# Antibody Fv variants against ribosomal protein uL22

The target, large ribosomal subunit protein uL22: MEAKAIAKYVRMSPMKVKIVLDLIRGKNVNEAFAILQYTPKDAAVVINKVLKSAVANAENNFNLDGNRLYVSEAYAGQGPTLKRFQPHAQGRAFSIKKRSSHITVIVKERD

The starting Fv: VH: EVQLVQSGAEVKKPGESLKISCKGSGYTSKFLFIGWVRQMPGKGLEWMGIIFSKYSFTRYSPSFQGQVTISADKSISTAYLQWSSLKASDTAMYYCARPGYGDDTDEIDYYWGQGTLVTVSS VL: QSVLTQPPSVSGAPGQRVTISCTGSSSYIGSSNFVHWYQQLPGTAPKLLIYGNDDRPSGVPDRFSGSKSGTSASLAITGLQSEDEADYYCQSLYMQELTQVFGGGTKLTVL

Computed backbone of the complex, before any changes:
């Protein structure tokens, strides 16, 4: 039995998010929470919220024991690329691309 | 505003015990993550260990494992650093620090206490 | 002796660029590590200058920058000012073990 949470349209590149997700994959959820709180990256804030949601889904919807949960899957998919225009000193605007991510965390009970 | 307020300076003799405190205030979530840093007179910073009280994790630097005890009381948002038997070499400034990161702030700035000077001399 | 090596001192004239290195083994500066930099003015607690290798907290001027490559991290200060005279420490965070270590510190003198 597993529980899932997704954060869509996160304004961070998948590569930046993946670095933090790699730190928690396979960890017991309490250890994963500690890692996220200790990790000095903006992505850790968002991932912490996703992990909280996944654990809450496991406890509330499947009556699972949060103390027995681990992060079975953690991945980022590419979301839409957002464009911004920055004025140039000579009056021209240049497009700046901002990547986004869909973040998925899945928790399971250990056997 | 987040603040870490440490207990006052201590003058002790070798062999005595000591427990110093670091009380947090000004944040909306639980006071969960406090690290301790030693700075001997005229020397650099040394990481001693950290407590994640919500998750029952305490981690020590290998240099301080078995030398000190780090603990916390969540009900009063206070972390502690404790020696069972002080040595003259424990004379130092001791700082507590909390990462300003997590689900209770968008800021990434580490909060430091004002320091507690511990003097151990015969 | 610290397992992270910093030069004991560096100096520069106002307006110049200085760099402070922080080197260690791959166990201390590698893919599972993040590096912080701190400024410590005389008689005060340290202040975070750079976090997560290369990010600046709010309020830190952009003339401070950080980088990490291989087993080395670097703090660069451009446009050196007299108020930059301080001690500077690197710190390695090993996220999978939730542990840290400081470099030995570097005294910056502004000439």

The site is mostly helical. Target L23, A34, I35, Y38 and the loop residue P40 offer nonpolar surface, alongside charged K27, E31, K41 and K52. Residues are numbered sequentially along each chain, not by an antibody scheme. All structures and outcomes here are computed predictions rather than measurements. Each trial mutates the best design so far, called the incumbent.

## Heavy-chain F57Q

Heavy-chain F57 in CDR-H2 rests against target N30, E31 and A34. What does glutamine do here?

Predicted affinity holds steady, and the incumbent stays. Q57 touches only N30, but hydrogen-bonds to it, which may offset the lost packing.

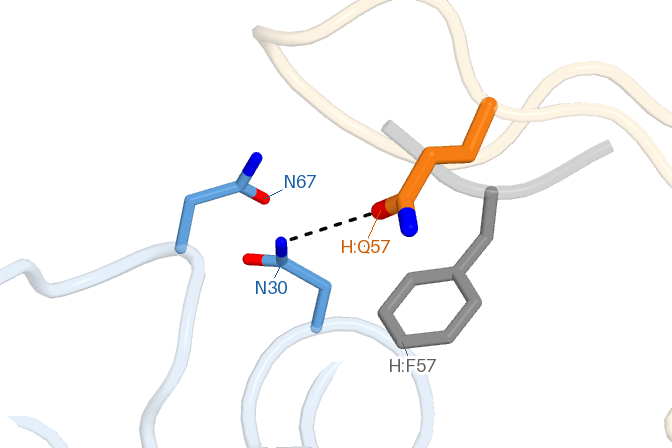
Heavy-chain F57Q near target N30 and N67, with the old binder laid onto the new pose (old side chain gray, new orange, target residues blue). Only one of the repeated predictions is pictured each time, with dashes for its possible hydrogen bonds; the text follows the consensus of the predictions, so the two can differ.

## Heavy-chain Y101H

In CDR-H3, heavy-chain Y101 touches target K41, D42 and V45 and hydrogen-bonds to the D42 backbone. How does histidine compare?

It is predicted to be harmless, but is not adopted. H101 contacts target Q37 and V45 and bonds to the L36 backbone, apparently an even trade.

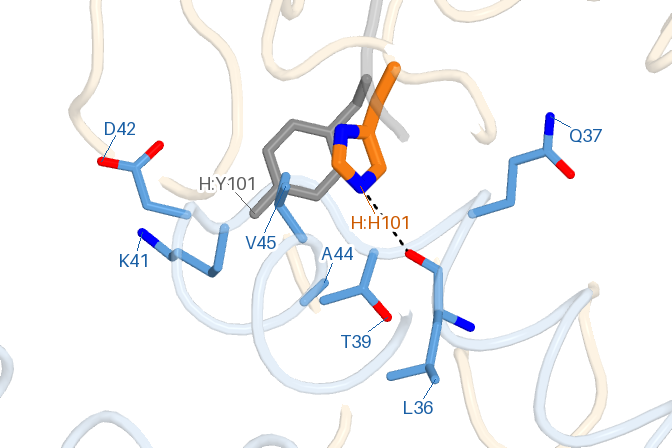
Heavy-chain Y101H among target L36, Q37, K41, D42 and V45.

## Heavy-chain Y55F

Heavy-chain Y55 in CDR-H2 lies against target N30 and F33. Does removing its hydroxyl matter?

Predicted affinity is essentially unchanged, so tyrosine stays. Phenylalanine keeps both contacts, suggesting that the ring suffices in this design.

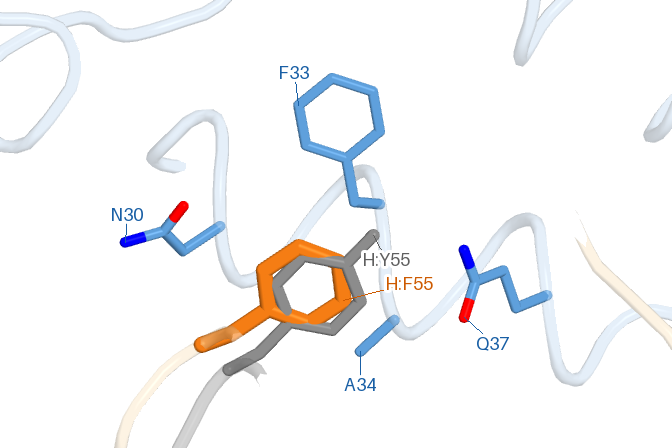
Heavy-chain Y55F beside target N30, F33, A34 and Q37.

## Heavy-chain F33H + light-chain M95A

Heavy-chain F33 in CDR-H1 meets target A34 and Q37, while light-chain M95 in CDR-L3 meets target L23. What follows when both shrink?

Predicted affinity rises, and the pair enters the incumbent. H33 only grazes Q37, and A95 only grazes target L23, I35, Y38 and T39. However, heavy-chain Y55 now packs against and hydrogen-bonds to Q37, and light-chain Q96 reaches L23. The smaller residues may let their neighbours settle in, though neither mutation can be credited alone.

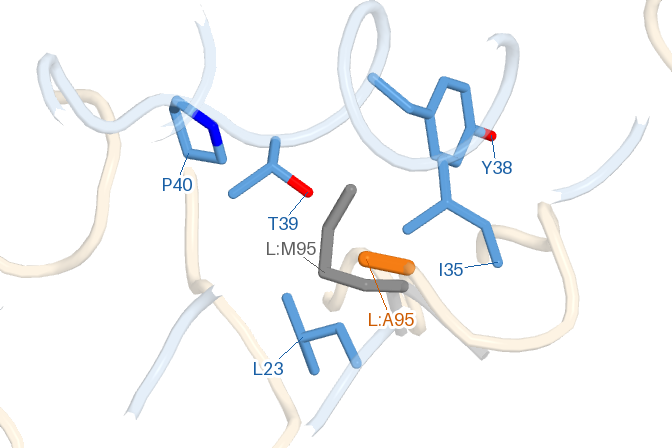
Light-chain M95A with target L23, I35, Y38, T39 and P40.

## Heavy-chain F57H + light-chain S32M

Heavy-chain F57 now touches target E31 and A34, while light-chain S32 in CDR-L1 has no stable partner on the target. How do histidine and methionine fare?

The pair is predicted to be harmful and is dropped. H57 loses hold of the target, M32 merely brushes target L23, and heavy-chain Y55 lets go of target Q37. A loosened CDR-H2 could be responsible, but the two mutations are not separated.

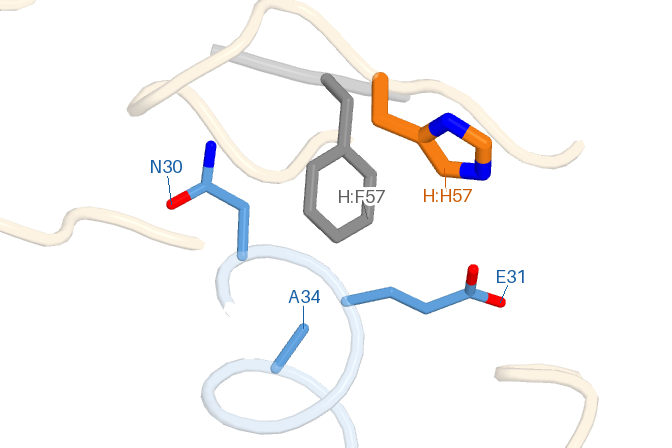
Heavy-chain F57H with target N30, E31 and A34.

## Light-chain A95L + E97V

In CDR-L3, light-chain A95 skims the target and E97 forms a salt bridge with target K27. What do leucine and valine bring?

Together they are predicted to be harmless, leaving the incumbent in place. L95 packs against target L23, Y38 and T39, but the K27 bridge disappears, and light-chain F34 and Q96 lose their packing against L23. Gains and losses plausibly cancel.

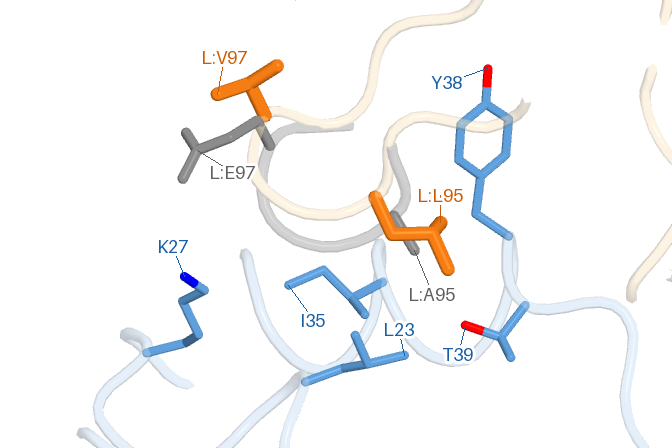
Light-chain A95L + E97V with target L23, K27, Y38 and T39.

## Light-chain F34L

Light-chain F34 in CDR-L1 spans target L23, T39, P40 and K41. What happens with leucine?

Predicted affinity falls, so phenylalanine stays. L34 retains T39 and K41 but misses L23 and P40, suggesting that this patch needs the breadth of a ring.

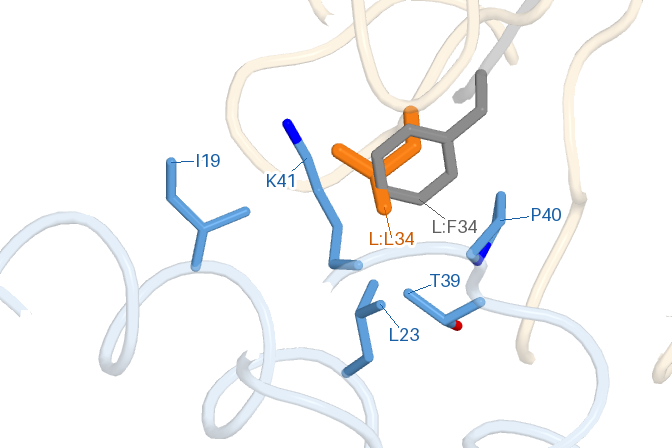
Light-chain F34L with target L23, T39, P40 and K41.

## Light-chain L93K + L98M

In CDR-L3, light-chain L93 contacts target Y38 and P40, and light-chain L98 covers target A34, I35 and Y38. What is the effect of lysine and methionine?

This combination is predicted to be harmful, and both leucines remain. M98 keeps the same partners, whereas K93 loses P40 and light-chain Q100 stops packing against Y38. A charge on nonpolar surface is the likelier cause, although it is not tested alone.

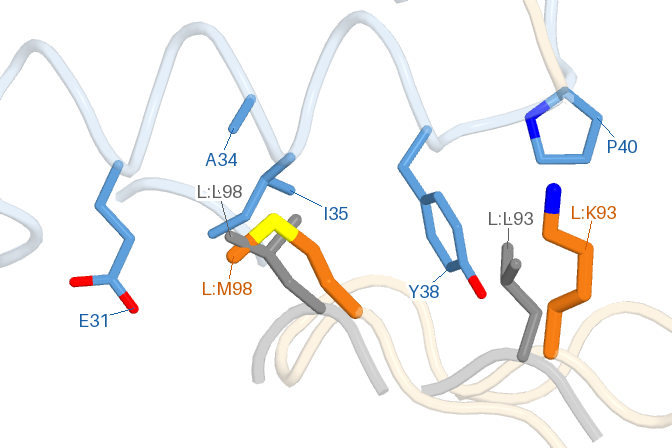
Light-chain L93K + L98M with target A34, I35, Y38 and P40.

## Heavy-chain Y55S + light-chain Q96E

Heavy-chain Y55 covers target N30, F33, A34 and Q37, hydrogen-bonding to the last. Light-chain Q96 in CDR-L3 touches target L23 and makes a backbone hydrogen bond to K27. Where do serine and glutamate take predicted affinity?

It falls, and the incumbent stands. E96 keeps L23 and forms a salt bridge with K27, but S55 scarcely reaches N30 and F33. Losing the ring probably outweighs any benefit from the bridge.

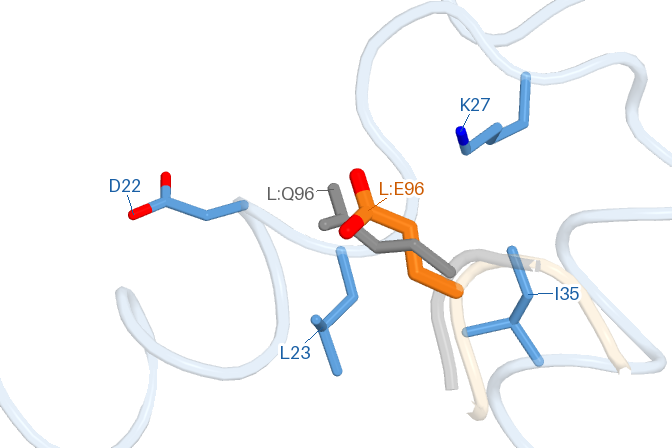
Light-chain Q96E with target D22, L23, K27 and I35.

## Heavy-chain I50T

Heavy-chain I50 in CDR-H2 leans on target Y38. How does the smaller, more polar threonine do?

The mutation is predicted to be harmless and is not carried forward. T50 makes only glancing contact with Y38, and light-chain Q100 loses its hydrogen bond to that residue. The contacts do not explain why these losses are tolerated.

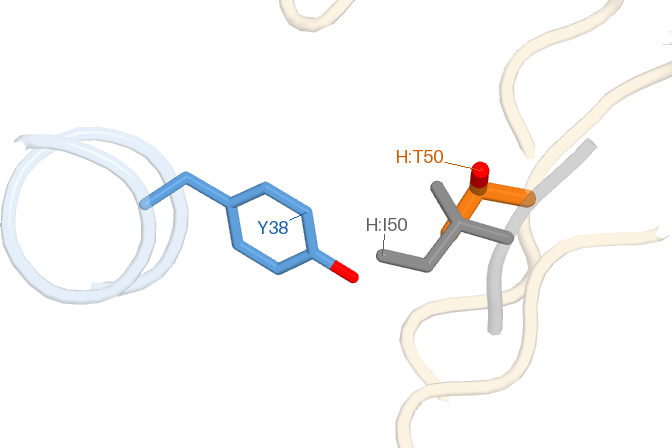
Heavy-chain I50T beside target Y38.

## Light-chain F34E

Light-chain F34 still covers target L23, T39, P40 and K41. What does glutamate do so near a lysine?

It is predicted to be harmful and is set aside. E34 touches only P40 and forms no salt bridge, while light-chain G52 loses its backbone hydrogen bond to K41. As with leucine, reduced coverage of the patch seems to be the cost.

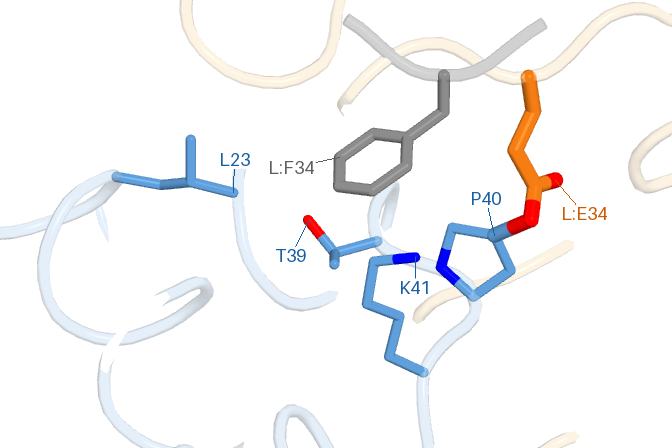
Light-chain F34E with target L23, T39, P40 and K41.

## Heavy-chain F57I

Heavy-chain F57 sits against target E31 and A34. What if branched isoleucine replaces the ring?

The mutation is predicted to be helpful and joins the incumbent. I57 touches only E31, while heavy-chain Y101 gains a backbone-to-backbone hydrogen bond with target Q37. Since glutamine is also tolerated, a ring appears unnecessary here. Isoleucine may let the heavy chain seat better, though its own contacts do not explain the gain.

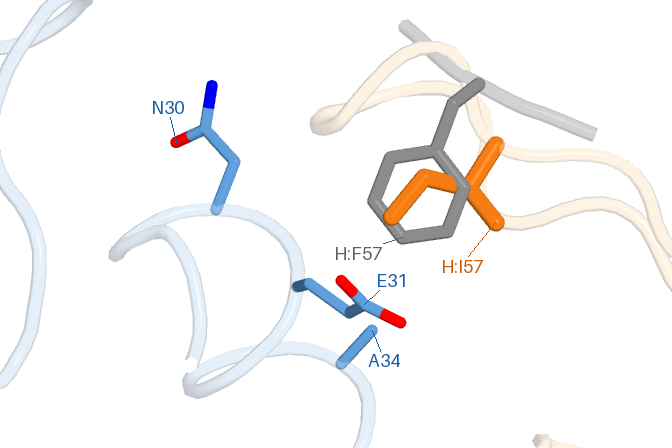
Heavy-chain F57I with target N30, E31 and A34.

## Light-chain Y51I

Light-chain Y51, a framework residue, rests on target P40. Does isoleucine change anything?

Predicted affinity stays level, and tyrosine is retained. I51 still meets P40, so either kind of nonpolar surface seems adequate.

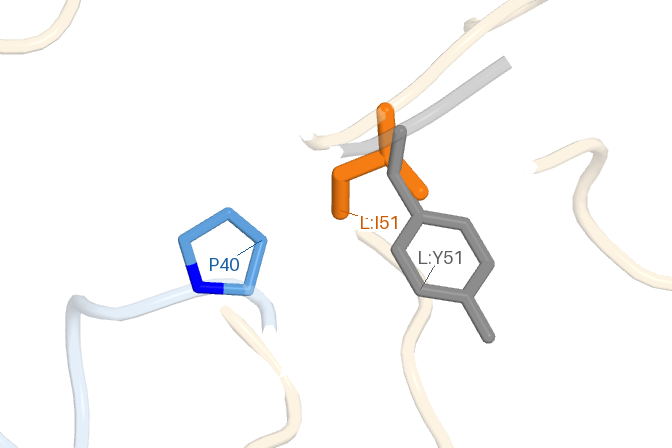
Light-chain Y51I beside target P40.

## Light-chain Q100S

Light-chain Q100 in CDR-L3 both packs against and hydrogen-bonds to target Y38. What comes of shortening it to serine?

Predicted affinity rises, making this variant the incumbent. S100 hardly reaches Y38, but the backbone of light-chain T99 now hydrogen-bonds to it. Light-chain Q96 also exchanges its bond to target K27 for one to the L23 backbone. The shorter side chain may let the loop fit more closely.

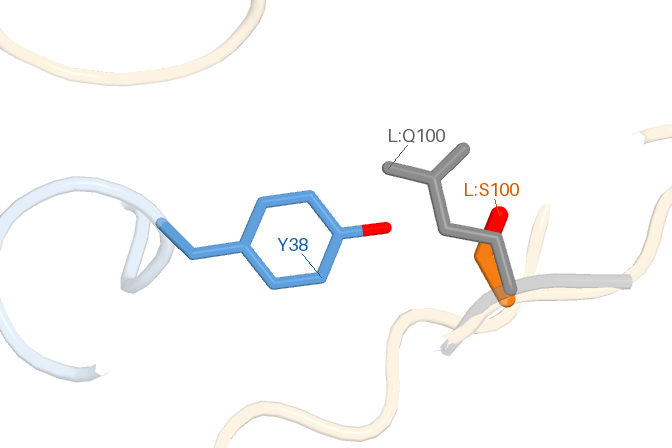
Light-chain Q100S beside target Y38.

## What this target wants

The best design overall is: VH: EVQLVQSGAEVKKPGESLKISCKGSGYTSKFLHIGWVRQMPGKGLEWMGIIFSKYSITRYSPSFQGQVTISADKSISTAYLQWSSLKASDTAMYYCARPGYGDDTDEIDYYWGQGTLVTVSS VL: QSVLTQPPSVSGAPGQRVTISCTGSSSYIGSSNFVHWYQQLPGTAPKLLIYGNDDRPSGVPDRFSGSKSGTSASLAITGLQSEDEADYYCQSLYAQELTSVFGGGTKLTVL

It carries heavy-chain F33H + F57I and light-chain M95A + Q100S. It is predicted to be far better than the start, and its interface is modelled with confidence.

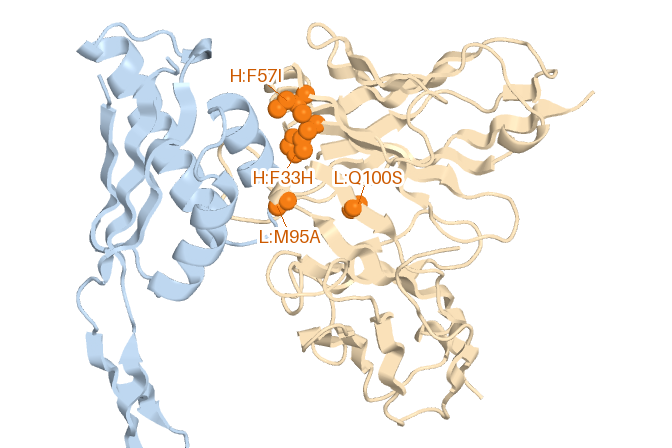
The final complex, with the target pale blue, the binder pale orange and side chains that differ from the start as orange spheres.

The predictions favor nonpolar cover over target L23, Y38 and P40, with an aromatic ring at light-chain 34 and, less certainly, leucines at light-chain 93 and 98. They also appear to favor a ring at heavy-chain 55, against the target helix from N30 to Q37. Heavy-chain Y101 lies along target T39 to V45, although histidine is tolerated in the starting design. Modelled salt bridges, untested by mutation, link light-chain D54 and D55 to target K41, and heavy-chain R59, D103 and D106 to target E31, K52 and K49, respectively.

Around these anchors, the predictions favor less bulk: isoleucine at heavy-chain 57, serine at light-chain 100, and heavy-chain H33 together with light-chain A95. They disfavor leucine or glutamate at light-chain 34. On the weaker evidence of paired mutations, they also argue against lysine at light-chain 93, serine at heavy-chain 55 and histidine at heavy-chain 57.